# Shaping a nanobody against a Robl_LC7 domain

The target is a Robl_LC7 domain-containing protein from the flatworm Macrostomum lignano, and the sequence used here may represent just one domain of it.

Target sequence: MDSLRRFLESYLSQVDGLSAILLSDRDGVGLMSAAQPECQWAVEAVVKRGLVPGFCQAAEQAGKLGVGPASAFVTNYGQMTIVLLSCQPLVVTLIGQPDCNIGAMTGLLKDRAFSEQLRRLQQVLPQESGDAAGGSGPVRV

The binder is a nanobody (VHH) of 115 residues, numbered sequentially along the chain rather than by an antibody scheme.

Starting sequence: EVQLVESGGGLVQTGDSLRLSCAASGSIFDAIIMAWFRQAPGKQRELVARVYGNGATAYADFAKVRFTISRDTAKQTVYLQMSSLRPEDTAVYYCAVYVDFDDYWGQGTQVTVSS

The site on the target has three parts. The N-terminus contributes M1 and the helical residues S3, L4 and F7. A strand-and-loop segment contributes D25, V29, G30, L31 and M32. A later helix carries Q117, R120, L121, Q123 and V124, and runs into a loop at L125 and P126.

All structures and binding effects described here are computed, and would need experiments to confirm them. Each step mutates the best design so far, called the incumbent, and is judged against it. The first incumbent is the starting sequence, which has no reliably predicted binding mode.

## Step 1: Y52W, Y98F and F101H

Consider Y52W in CDR2 together with Y98F and F101H in CDR3. Relative to the incumbent, the predicted affinity of this binder is lowered.

The mutations enlarge one aromatic side chain, strip the hydroxyl from another and make a third more polar. Neither sequence docks convincingly, so there are no contacts to compare, and the loss cannot be assigned to any one mutation. The starting sequence stays.

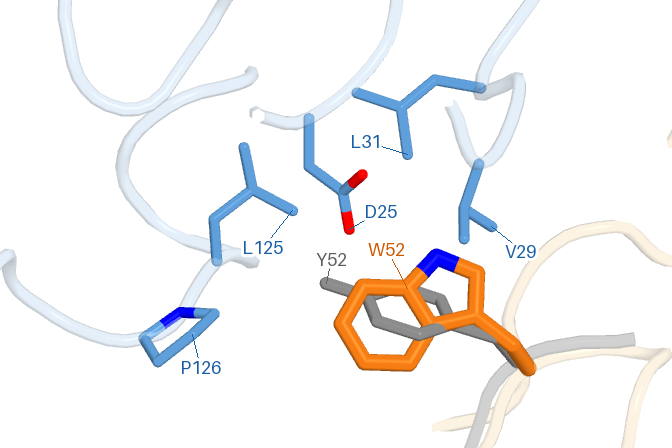
Y52W near target D25, V29, L31, L125 and P126, with the old binder overlaid on the new pose; close-ups show the old side chain in gray, the new one in orange and the target in blue. Only one of the repeated predictions is pictured each time, with dashes for its possible hydrogen bonds; a bond that most other predictions lack is treated as absent in the text.

## Step 2: R50F

The R50F mutation in CDR2 compromises predicted affinity for the target.

A flexible, positively charged side chain gives way to a rigid, nonpolar ring. The binder's placement is uncertain both before and after, so contacts offer no explanation. R50 is retained.

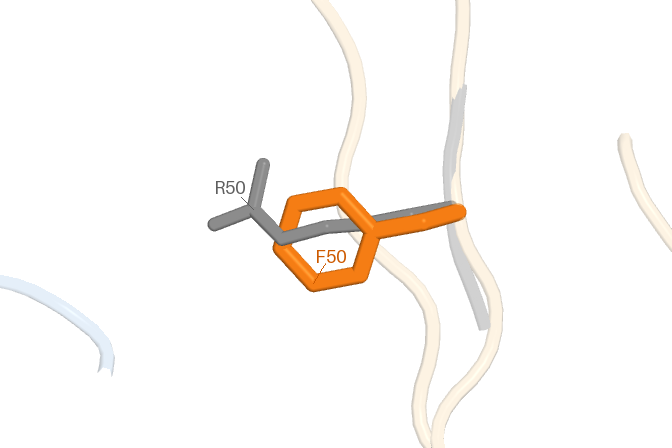
R50F with the old binder overlaid on the new pose, and no target residue close enough to be drawn.

## Step 3: F101E

If F101E were made in CDR3, binding would be expected to improve greatly.

A well-defined complex now emerges. Binder E101 rests against target S3 and Q117, and a backbone hydrogen bond also links it to Q117. Since that bond does not require an acidic side chain, the benefit may come from replacing a broad ring with a more adaptable chain where the two target helices meet. This variant becomes the incumbent.

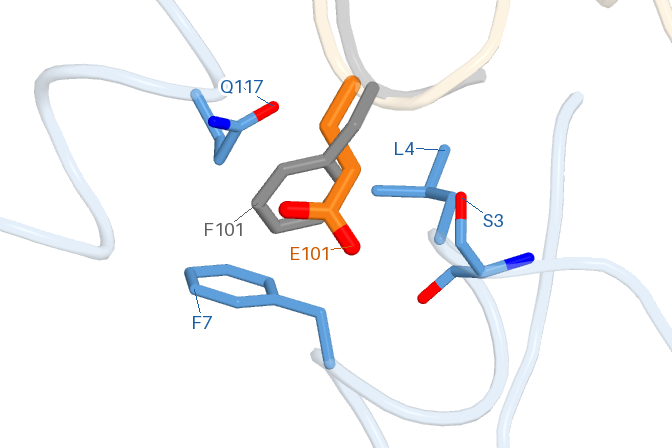
F101E beside target S3, L4, F7 and Q117.

## Step 4: D103W

Once D103W is in CDR3, predicted affinity is far lower.

In the incumbent, binder D103 lies against target Q123. With tryptophan, the complex is no longer well defined. A bulky indole is probably a poor replacement for a small acid beside this polar stretch of helix, which also bears the positively charged R120. The mutation is discarded.

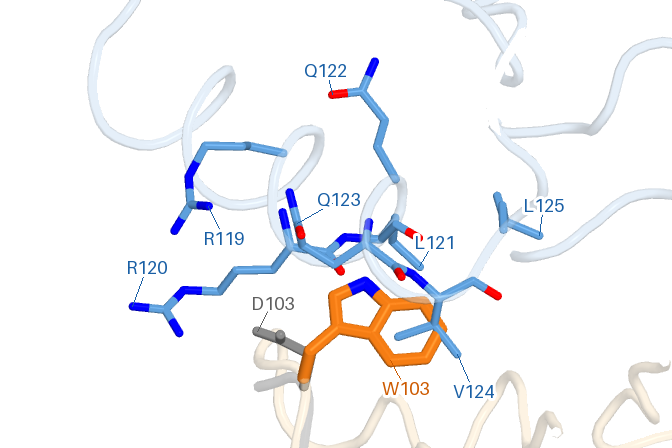
D103W overlaid on the earlier pose, along target R119 to L125.

## Step 5: Y52G

The sequence containing Y52G is predicted to bind the target much more loosely.

Binder Y52 does two jobs from CDR2: it hydrogen bonds to target D25, and its ring nestles among V29, L31 and L125. Glycine can do neither, and it also makes the loop more flexible. Any of these changes could explain why the variant finds no dependable placement. Y52 is kept.

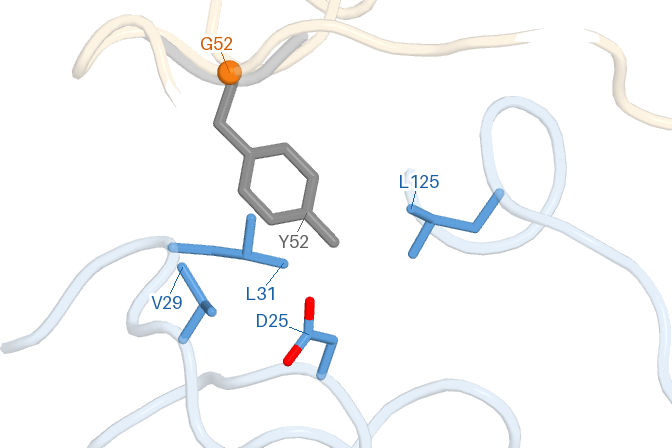
Y52G overlaid on the earlier pose, with target D25, V29, L31 and L125.

## Step 6: Y52F

Consider Y52F. Relative to the incumbent, computed affinity is sharply lowered.

Phenylalanine keeps the ring and removes only the hydroxyl, yet the defined binding mode disappears, as it does with glycine. The likely inference is that hydrophobic contact alone is insufficient here. Target D25 sits beside the ring, and covering a carboxylate without supplying a hydrogen-bond donor is costly. The incumbent stands.

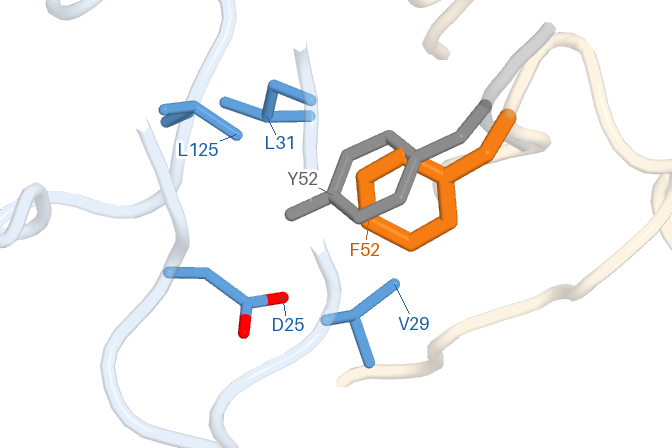
Y52F overlaid on the earlier pose, with target D25, V29, L31 and L125.

## Step 7: I32K

The I32K mutation in CDR1 severely compromises predicted affinity.

Binder I32 makes a nonpolar contact with target L31, in a neighborhood that includes L4, M32 and L121. Lysine brings a charge to this greasy surface, where little could compensate it for lost water. That mismatch plausibly explains why the variant cannot be placed with confidence, and I32 remains.

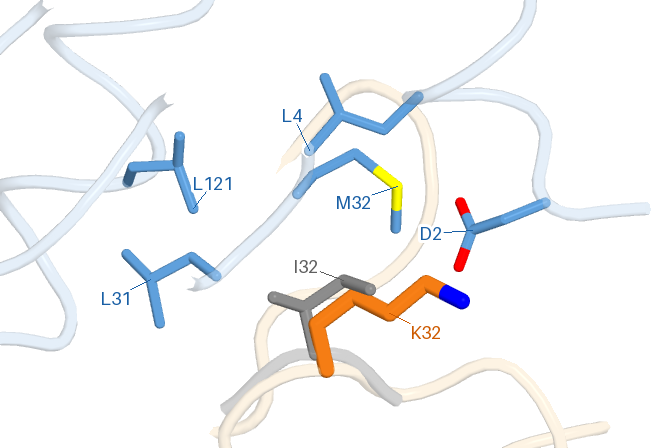
I32K overlaid on the earlier pose, with target D2, L4, L31, M32 and L121.

## Step 8: I32L

If I32L were made, binding would be expected to weaken.

The complex persists, but binder L32 leans on target M32, whereas isoleucine meets L31. The two side chains are isomers that differ in where they branch. Together with the larger penalty for lysine, this suggests that the position needs nonpolar character first and a particular shape second. Isoleucine is again retained.

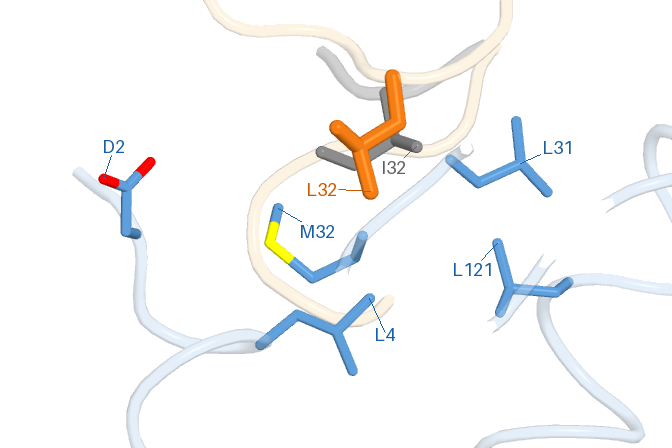
I32L among target D2, L4, L31, M32 and L121.

## Step 9: Y98H

Once Y98H is in CDR3, modelled affinity is much lower.

Binder Y98 lies along target R120 and L121 and hydrogen bonds to Q117. Histidine can also form hydrogen bonds, but it is shorter and offers less nonpolar surface. It probably cannot both cover the helix and reach Q117, and the variant has no trustworthy docking geometry. Y98 stays.

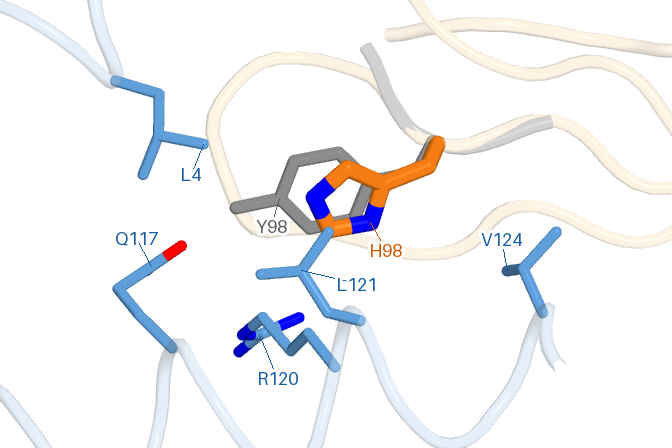
Y98H overlaid on the earlier pose, with target L4, Q117, R120, L121 and V124.

## Step 10: E101Y

The sequence containing E101Y is predicted to bind far more loosely.

The incumbent's contacts with target S3 and Q117, including the backbone hydrogen bond, give way to an uncertain placement. Tyrosine thus resembles the original phenylalanine, and histidine in step 1 also gives no defined complex, although other mutations accompany it. The pattern suggests that rings fit poorly at binder position 101. The mutation is dropped.

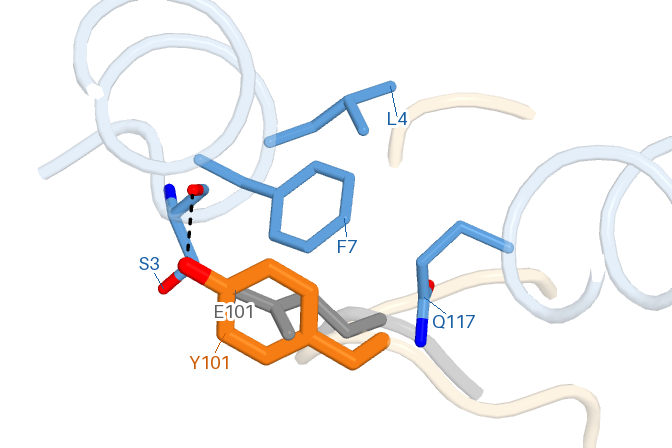
E101Y beside target S3, L4, F7 and Q117.

## Step 11: I33L, V97R and D103N

Consider I33L in CDR1 with V97R and D103N in CDR3. Relative to the incumbent, predicted affinity is greatly lowered.

Beforehand, binder I33 sits against target L121, V124 and L125, V97 grazes V124, and D103 meets Q123. Afterward, no binding mode is clear. The mutations reshape a hydrophobic contact and make CDR3 more positive near target R120. Either effect could be harmful, but this step cannot separate them. None of the three is carried forward.

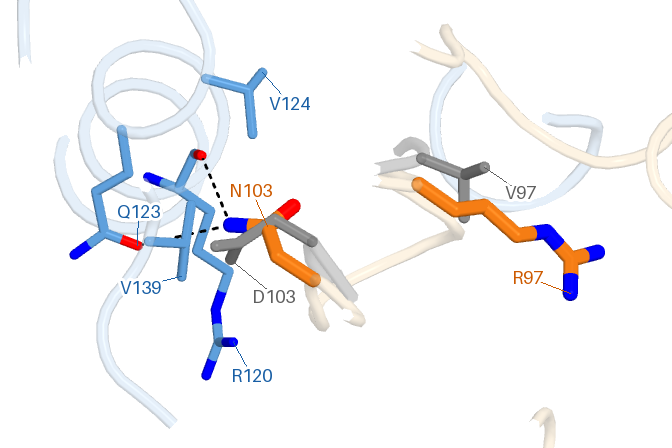
D103N and V97R with target R120, Q123, V124 and V139.

## Step 12: V97A

The V97A mutation strongly compromises computed affinity.

Binder V97 has only a glancing contact with target V124, so contacts do not account for the size of the loss or for the uncertain docking that follows. Valine may instead support the base of CDR3 and help position its neighbor Y98. Such a role would also be compatible with the result for the combination containing V97R. The incumbent is unchanged.

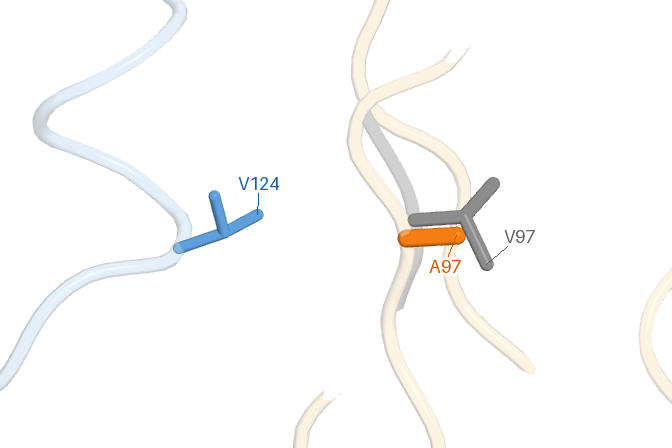
V97A near target V124.

## Step 13: D102T

If D102T were made in CDR3, binding would be expected to suffer badly.

Binder D102 forms a salt bridge with target R120, which the neutral threonine only brushes. The backbone hydrogen bond between binder E101 and target Q117 is lost as well. The charge pair therefore seems both to attract the target and to hold the neighboring part of the loop in register. D102 is kept.

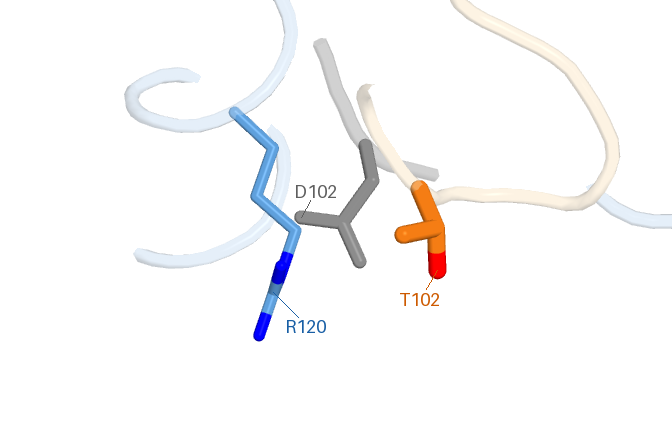
D102T facing target R120.

## Step 14: E101L

Once E101L is in the sequence, predicted affinity is higher.

Binder L101 preserves the contacts with target S3 and Q117 and the backbone hydrogen bond, while also reaching the nonpolar L4 and F7. Elsewhere, binder I33 gains contact with target L31 and binder N54 hydrogen bonds to the backbone of target G30, although binder D103 leaves Q123.

The glutamate's charge is evidently dispensable. Leucine seems to supply hydrophobic surface without the awkward shape of a ring, which fits the results for every residue tried here. This variant becomes the incumbent.

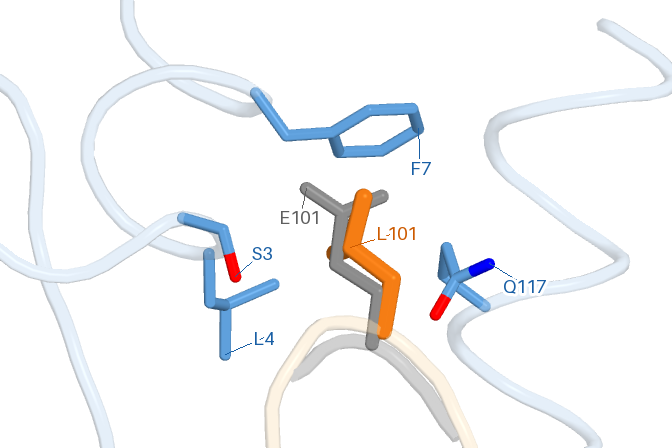
E101L beside target S3, L4, F7 and Q117.

## Step 15: F29S, I33V and A58G

The sequence containing F29S and I33V in CDR1 and A58G in CDR2 is predicted to bind the target more tightly.

Binder positions 29 and 58 have no persistent target contact before or after. V33 keeps the contacts with target V124 and L125 but gives up L31 and L121. Meanwhile, binder W105 gains contact with target Q123, and an unfavorable approach between binder D30 and target D2, both acidic, disappears.

The smaller side chains may let the binder settle into a better position, but no single mutation can be credited. All three are carried forward.

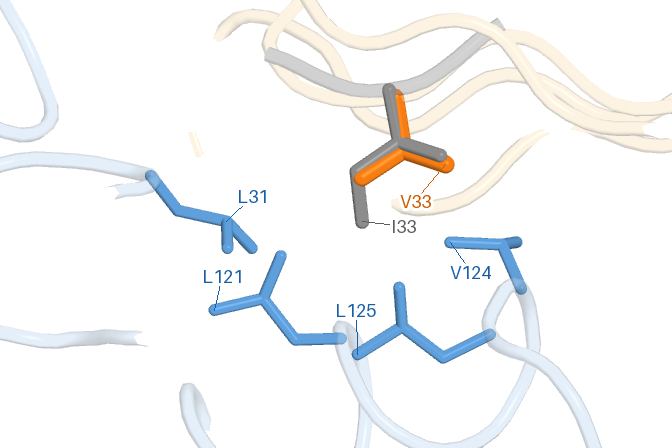
I33V with target L31, L121, V124 and L125.

## The resulting design

The best design overall is that of step 15, which differs from the start by F29S, I33V, A58G and F101L. It has a confidently modelled interface and far better predicted binding than the starting sequence.

Final sequence: EVQLVESGGGLVQTGDSLRLSCAASGSISDAIVMAWFRQAPGKQRELVARVYGNGATGYADFAKVRFTISRDTAKQTVYLQMSSLRPEDTAVYYCAVYVDLDDYWGQGTQVTVSS

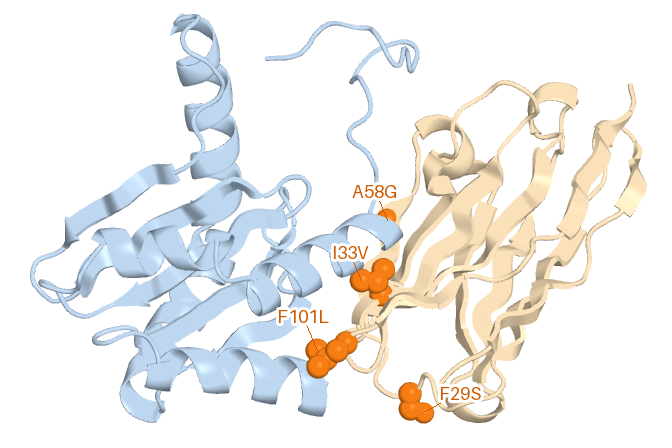
The whole final complex, with the target in pale blue, the binder in pale orange and the side chains that differ from the start as orange spheres.

## What this target wants from a binder

The predictions favor a hydrophobic center secured by well-placed polar groups. In CDR3, they favor leucine at 101 against target L4 and F7, tyrosine at 98 spanning Q117 to L121, and aspartates at 102 and 103, both paired with target R120 in the final model. Valine is preferred at 97, despite little direct contact.

In CDR2, they favor tyrosine at 52, with its hydroxyl available to target D25, and arginine at 50, which forms a salt bridge with the same acid in the final model. In CDR1, they favor isoleucine at 32 against target M1, L4 and L31, and a branched nonpolar residue at 33 against V124 and L125.

The modelled interface also draws on positions that are never mutated. Binder F37, A96 and W105 surround target V124, and binder L47 meets P126. Binder D30, N54 and D100 hydrogen bond to target M1, G30 and S3, respectively.

The predictions disfavor aromatic rings at binder positions 50, 101 and 103, lysine or leucine at 32, shorter side chains at 97 and 98, and loss of the hydroxyl at 52 or the charge at 102.